Biochemist: The target is small nuclear ribonucleoprotein E from Eumalacostraca: MSYAGKPKVQKVMVQPINLIFRYLQSRARVQVWLYENQNLRIEGHIIGFDEYMNVMLDQAEEVHMKKGTRKTVGRILLKGDNITLIQNSNPEIDVSGGL
The starting nanobody, numbered sequentially along its chain, is: QVQLQESGGGLVQAGGSLRLSCAASAAGSRLSFHGWYRQAPGKERAAAAAAAFGGGQGAADSVKGRFTISRDNAKNTVYLQMNSLKPEDTAVYYCAALDLEDPDGEYWGQGTQVTVSS

Backbone model:
Amino acid sequence: MSYAGKPKVQKVMVQPINLIFRYLQSRARVQVWLYENQNLRIEGHIIGFDEYMNVMLDQAEEVHMKKGTRKTVGRILLKGDNITLIQNSNPEIDVSGGL
Amino acid sequence: QVQLQESGGGLVQAGGSLRLSCAASAAGSRLSFHGWYRQAPGKERAAAAAAAFGGGQGAADSVKGRFTISRDNAKNTVYLQMNSLKPEDTAVYYCAALDLEDPDGEYWGQGTQVTVSS
């Protein structure tokens, strides 16, 4: 059941802190899905986080999904309780295999 | 201005242990994120372990289960406990910290050398 031939993205997913560390370590550009706003995603590089999964992003952009526009916002803090999902901006480059 | 000072590096035999310290100056800021980075000869600086304040921590696969971060808030000091050390752990170790309430609040120490002999 865990692999039914198509990827599934759950709206409520808990990202383990080890995955967040791997994004920080790899300097991956991530896309962050927001719980309370399905039309806005934030992209950036993770440079730090805390125990509540609050995440500091650098070189961040607002990605407005309906309009297809981007707005540079620099360094921002995302509150962990508003984060649904964190993923690599290029999901075909997945470095978490075997872990 | 926050300043970070590493200490506790040195020469140790393989299989041994070291505890690195990262003392922060008293600048009135609370640091929320702490990371230990290392740079081995001929390699780029890379994250070895990081901890969320009061929460869990991540570690690179090569040190997982051997390196642990802890903190003493009274001393404003973060530690890296390194156990079962291997020659591959030889590097300059750097402490970094963030003040998540200040976009310019990124701080680094000067580095401390750790050398693990066979």

Structural biologist: All the structures and outcomes here come from computation, with nothing measured experimentally.

Biochemist: The first round is Ala50Asp + Pro103Lys. How does it do?

Structural biologist: It ranks far worse than the start, with no reliable pose. In the starting design, Ala50 in CDR2 rests on the target's helical Phe21, and the backbone at Pro103 in CDR3 hydrogen-bonds to the target's Arg75. An acid against an aromatic ring could be costly, as could lysine beside arginine, but the edits can't be separated.

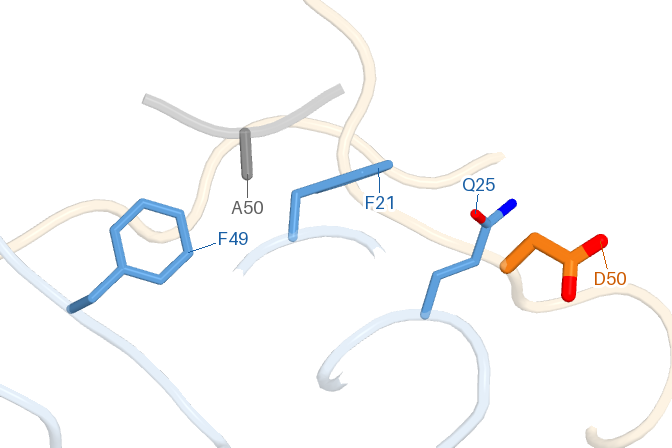
Ala50Asp near target Phe21, Gln25 and Phe49, overlaid on the earlier pose, with the old side chain gray, the new one orange and target residues blue. The close-ups each come from a single predicted structure, whose polar contacts are dashed; the text counts only contacts that most of the models share.

Biochemist: What about Phe33Tyr + Ala52Leu?

Structural biologist: That also ranks far lower. Phe33 in CDR1 lies against the target's Leu24, Gly48 and Phe49, while Ala52 in CDR2 meets its Phe49 and Asp50. Both edits add bulk along the same target strand, but without a dependable model I can't blame either.

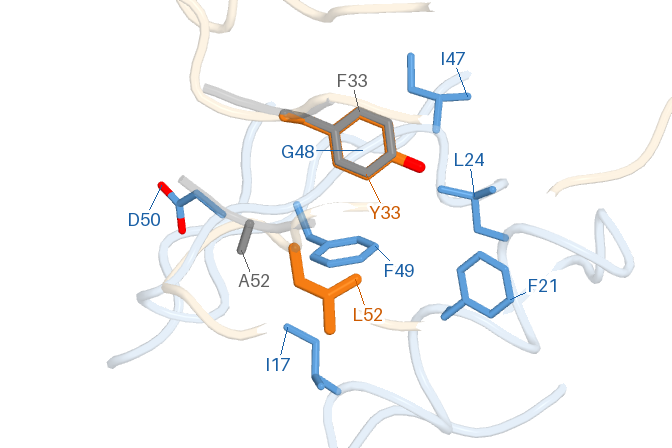
Phe33Tyr + Ala52Leu laid onto the earlier pose, around target Leu24, Gly48, Phe49 and Asp50.

Biochemist: And Pro103Asp alone?

Structural biologist: Far worse than the incumbent, which is still the starting design. Aspartate looks like a natural partner for the target's Arg75, yet no trustworthy complex emerges. Perhaps this spot favors a nonpolar side chain, and the binder's Glu106 already forms a salt bridge with that arginine.

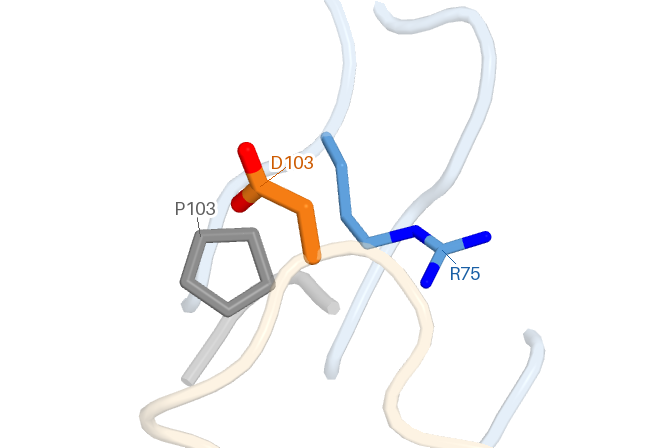
Pro103Asp beside target Arg75.

Biochemist: Next comes Phe33Tyr + Gly54Tyr.

Structural biologist: The pair ranks much lower and leaves the pose uncertain. Gly54 in CDR2 only grazes the target's loop residue Glu51. Replacing glycine restricts the backbone as well as adding bulk, though the simultaneous edit at the binder's Phe33 obscures the cause.

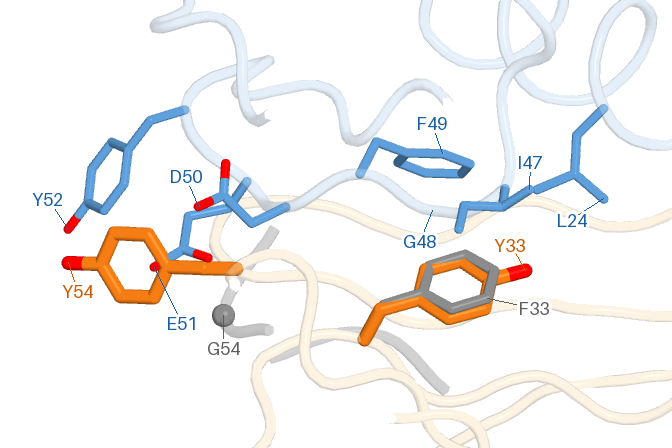
Phe33Tyr + Gly54Tyr overlaid on the earlier pose, near target Leu24, Phe49, Glu51 and Tyr52.

Biochemist: How does Leu100Ile fare?

Structural biologist: It ranks far worse. Leu100 in CDR3 nestles against the target's Phe49, Asp50 and Met56, and with isoleucine the binder can't be placed reliably. The two are equally large and similarly greasy, but isoleucine branches nearer the backbone, so I infer that shape matters here.

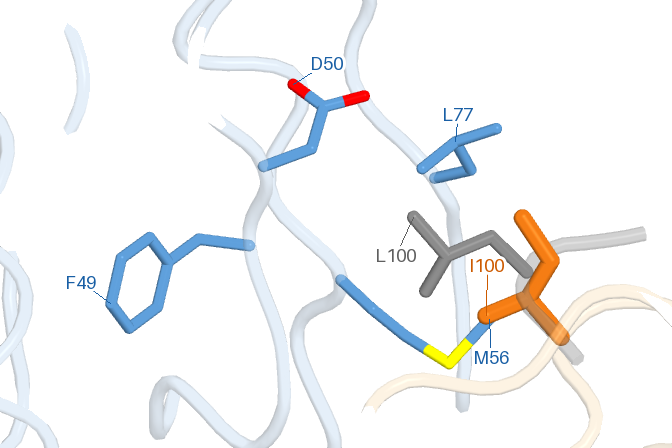
Leu100Ile among target Phe49, Asp50, Met56 and Leu77.

Biochemist: What happens with Ala50Ile + Leu100Lys?

Structural biologist: The ranking falls far lower, again without a credible pose. Isoleucine might crowd the target's Phe21 where the binder's alanine fits. Lysine could in principle reach the target's Asp50, but would bring a charge to its Phe49 and Met56. Either edit could be responsible.

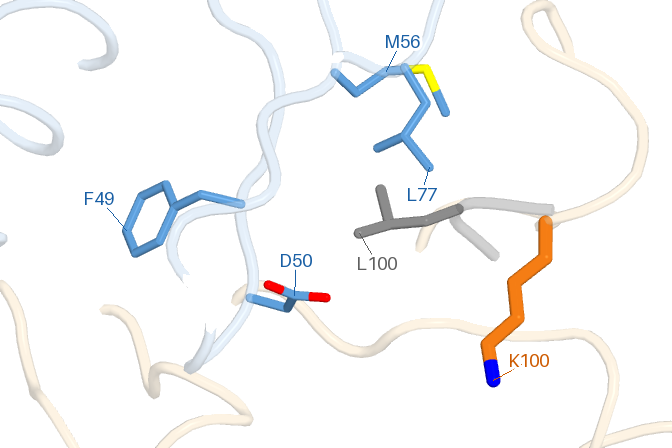
Leu100Lys laid onto the earlier pose, with target Phe49, Asp50, Met56 and Leu77.

Biochemist: Then Gln57Leu?

Structural biologist: It comes out far worse. Gln57 in CDR2 merely brushes Ile17 and Asn18 on the target's helix, and the variant has no convincing pose. Such slight contact doesn't explain so large a drop.

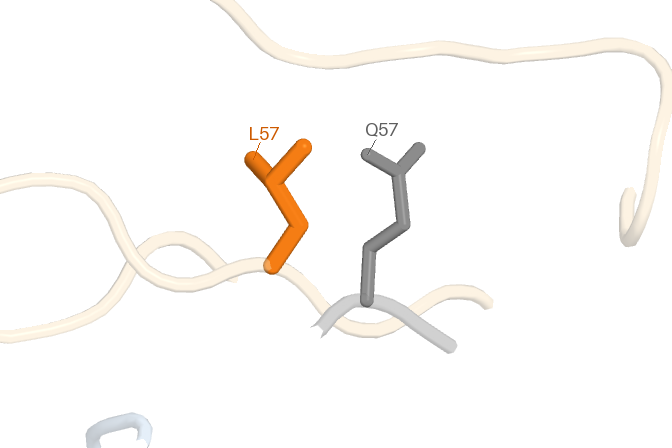
Gln57Leu, with no target residue close enough to be drawn.

Biochemist: Where does Gly55His + Gly58Trp land?

Structural biologist: Far lower than the incumbent, with its placement unresolved. These CDR2 glycines hardly reach the target: Gly55 skims its Glu51, and Gly58 its Phe21. Adding both rings may be more than the loop can accommodate, which doesn't tell us whether either position needs glycine.

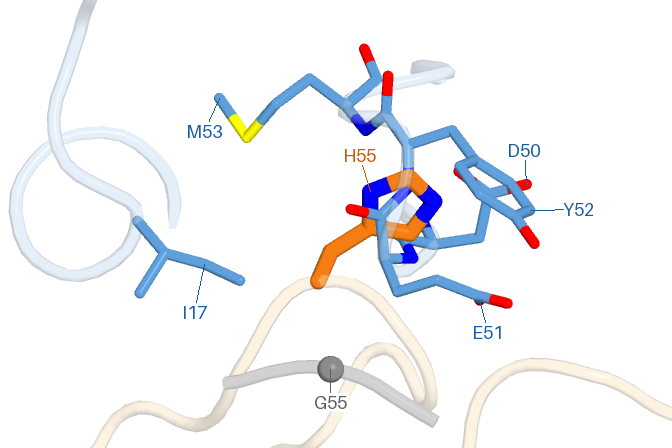
Gly55His overlaid on the earlier pose, near target Ile17, Asp50, Glu51 and Tyr52.

Biochemist: What does Phe33Trp do?

Structural biologist: It ranks worse, though the drop is less severe. No reliable pose remains to compare with phenylalanine's fit against the target's Leu24, Gly48 and Phe49. Tryptophan's double ring may simply be too large for that space between helix and strand.

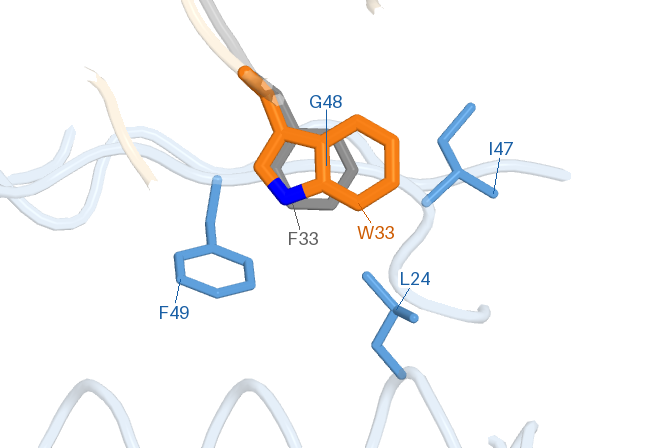
Phe33Trp with target Leu24, Ile47, Gly48 and Phe49.

Biochemist: And Ala52Gly + Leu100Ala?

Structural biologist: Those edits rank far lower together. Both trim side chains that lean on the target's Phe49 and Asp50, and the binder's Leu100 also covers its Met56. Lost nonpolar packing is a plausible cause, but the model is too uncertain to show it or apportion blame.

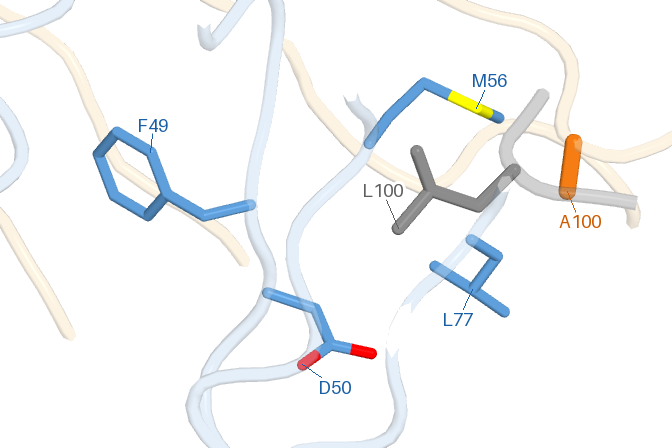
Leu100Ala laid onto the earlier pose, facing target Phe49, Asp50, Met56 and Leu77.

Biochemist: The next round is Gly54Leu.

Structural biologist: That ranks worse and yields no dependable complex. Glycine has little contact to lose at the target's Glu51, but leucine is a poor partner for an acid and might strain CDR2. The starting design remains the incumbent.

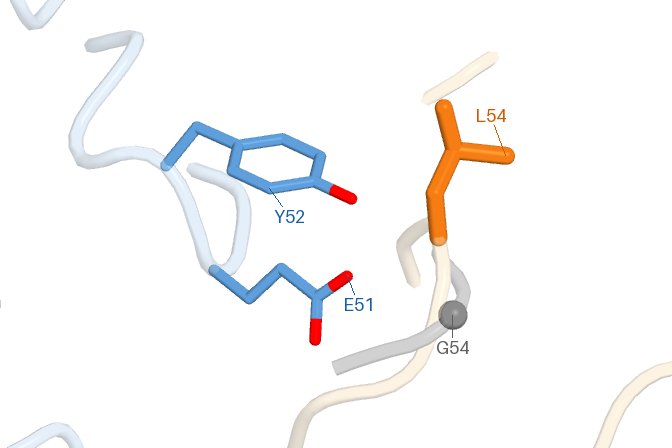
Gly54Leu near target Glu51 and Tyr52.

Biochemist: How about Gly58Phe + Pro103Val?

Structural biologist: It ranks far better and becomes the incumbent. Where the binder's Gly58 scarcely reached the target's Phe21, Phe58 sits against Ile17, Asn18 and Phe21 on the helix and Phe49 on the strand. Val103 trades the backbone hydrogen bond to the target's Arg75 for packing against Arg75, Ile76 and Leu77. Each edit covers nonpolar surface, which probably explains the gain, but neither can take sole credit.

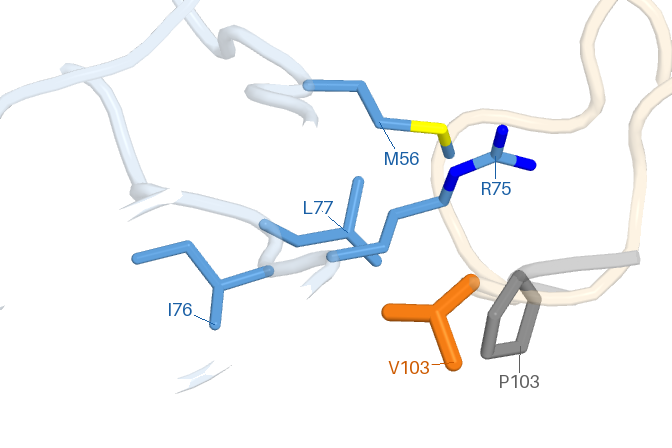
Pro103Val with target Met56, Arg75, Ile76 and Leu77.

Biochemist: With both carried forward, what does Leu98Ile do?

Structural biologist: It ranks far lower than the new incumbent. Leu98 in CDR3 lies across the target's strand residues Ile47, Gly48 and Met56, whereas the isoleucine variant has no trustworthy pose. As at binder position 100, moving the branch point seems to spoil the fit.

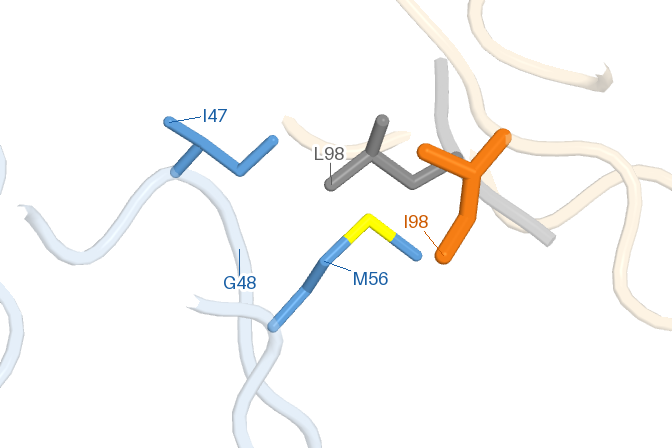
Leu98Ile overlaid on the earlier pose, by target Ile47, Gly48 and Met56.

Biochemist: And Phe33Tyr by itself?

Structural biologist: The ranking is about the same, so the incumbent keeps Phe33. Tyrosine meets the same target residues, Leu24, Gly48 and Phe49. The hydroxyl appears to be tolerated in this background without adding anything, which cautions against blaming it alone in the earlier pairs.

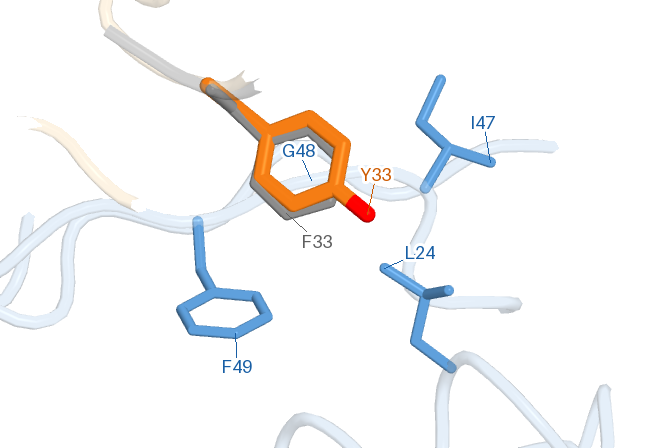
Phe33Tyr against target Leu24, Ile47, Gly48 and Phe49.

Biochemist: What comes of Val103Ser?

Structural biologist: A far worse ranking, and the pose becomes unreliable. Small, polar serine presumably can't replace valine's packing on the target's Arg75, Ile76 and Leu77. Since Phe58 is still present, this shows that binder position 103 matters in its own right, and it agrees with the aspartate result.

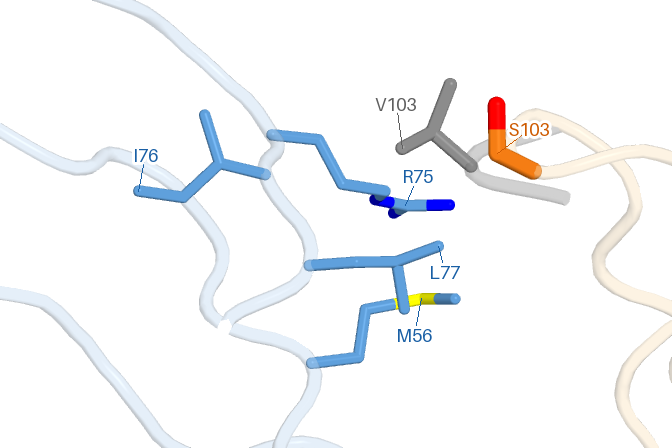
Val103Ser laid onto the earlier pose, near target Met56, Arg75, Ile76 and Leu77.

Biochemist: How does Gly55Lys compare?

Structural biologist: It ranks higher and is carried forward. Glycine grazed the target's Ile17 and Glu51, and lysine only brushes Glu51. Their opposite charges may help, but no salt bridge appears.

Elsewhere, the binder's Ala51 and Phe53 gain packing on the target's Phe21 and Ile17, respectively, while its Ala47 leaves the target's Gln25. The target's Arg27 loses a salt bridge from the binder's Glu44 and a backbone hydrogen bond from its Arg45, whose like charge now sits close by. These mixed changes don't clearly explain the improvement.

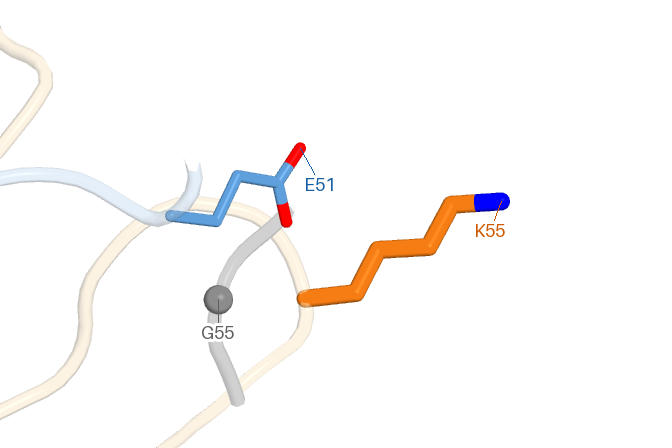
Gly55Lys beside target Glu51, with the old binder laid onto the new pose.

Biochemist: On that background, what about Leu100Phe?

Structural biologist: It ranks worse, so leucine stays. The ring keeps leucine's contacts with the target's Phe49, Asp50 and Met56 and extends to Gly48, Asn54 and Leu77. The binder's Phe58 also gains packing on the target's Phe49, and its Glu106 on Arg75, but its Val103 loses Leu77. The larger ring may displace that useful neighbor, so touching more residues needn't mean a better fit.

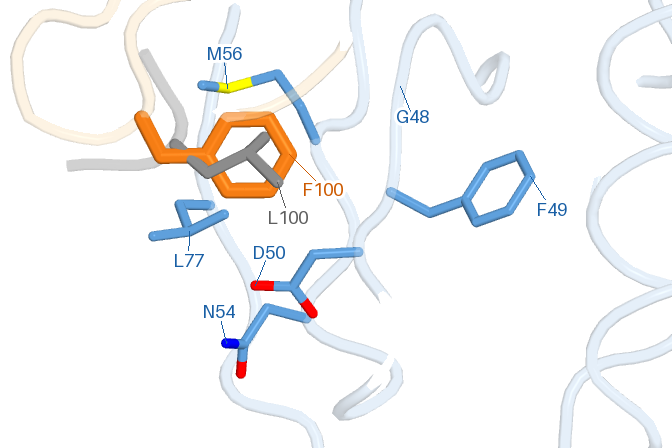
Leu100Phe amid target Gly48, Phe49, Asp50, Asn54, Met56 and Leu77.

Biochemist: And Ala52Leu alone?

Structural biologist: That ranks better and takes over as the incumbent. By this stage the binder's Ala52 has no consistent target contact, while leucine reaches the target's Phe49, Asp50 and Glu51, apparently filling a gap.

The binder's Glu44 regains its salt bridge with the target's Arg27, and its Arg45 no longer crowds that charge. Its Ala47 and Ala50 settle onto the target's Gln25 and Phe21, as its Ala51 and Phe53 lose their packing. This edit ranked far lower when paired with Phe33Tyr on the starting design, so its effect seems to depend on context.

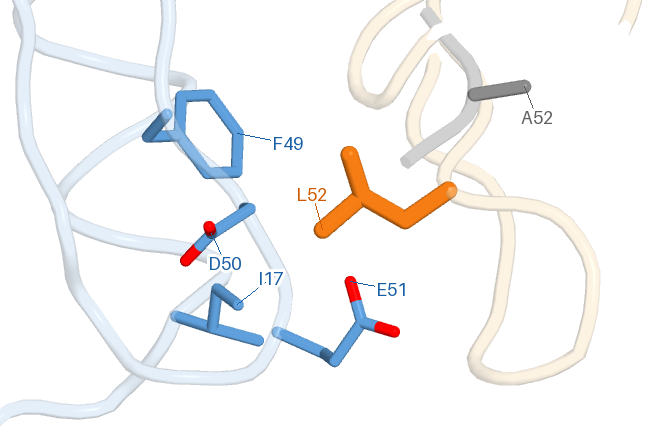
Ala52Leu with target Ile17, Phe49, Asp50 and Glu51.

Biochemist: Which design is best overall?

Structural biologist: The one carrying Ala52Leu + Gly55Lys + Gly58Phe + Pro103Val. It ranks far higher than the start and has a confidently predicted interface, in which its Lys55 now rests against the target's Glu51. Its sequence is: QVQLQESGGGLVQAGGSLRLSCAASAAGSRLSFHGWYRQAPGKERAAAAAALFGKGQFAADSVKGRFTISRDNAKNTVYLQMNSLKPEDTAVYYCAALDLEDVDGEYWGQGTQVTVSS

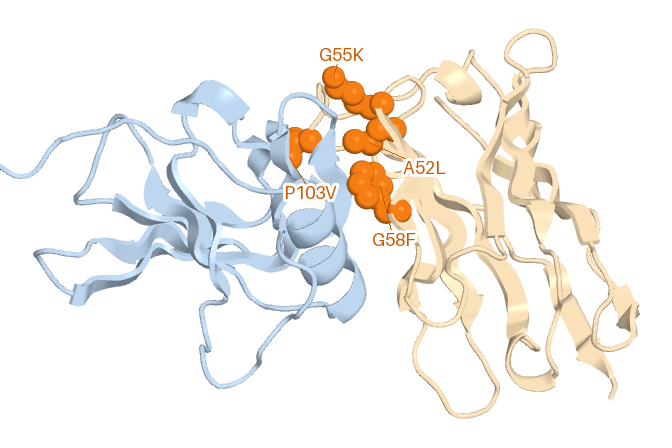
The whole final complex, with the target pale blue, the binder pale orange and side chains that differ from the start as orange spheres.

Biochemist: So what does this target want from a binder?

Structural biologist: The predictions favor well-fitted nonpolar side chains across its helix and strands. The target's Phe49 is central, met by the binder's Phe33, Leu52, Phe58 and Leu100. Binder position 33 suits phenylalanine or tyrosine, and Phe58 spans from that strand to the target's Ile17 and Phe21. In CDR3, the preference is for leucines at 98 and 100 over the target's Met56, and valine at 103 against its Ile76 and Leu77.

Around that core, the favored design places Lys55 by the target's Glu51, and pairs Glu44, Asp61 and Glu106 with the target's Arg27, Arg22 and Arg75, respectively, though those acids are never varied.

The predictions argue against isoleucine at binder positions 98 or 100, tryptophan at 33, phenylalanine at 100, and serine or aspartate at 103. They also discourage replacing Gly54 or Gln57 with leucine, at least in the starting design. Where a nonpolar side chain already fits, they favor keeping its shape and adding packing where the target is still uncovered.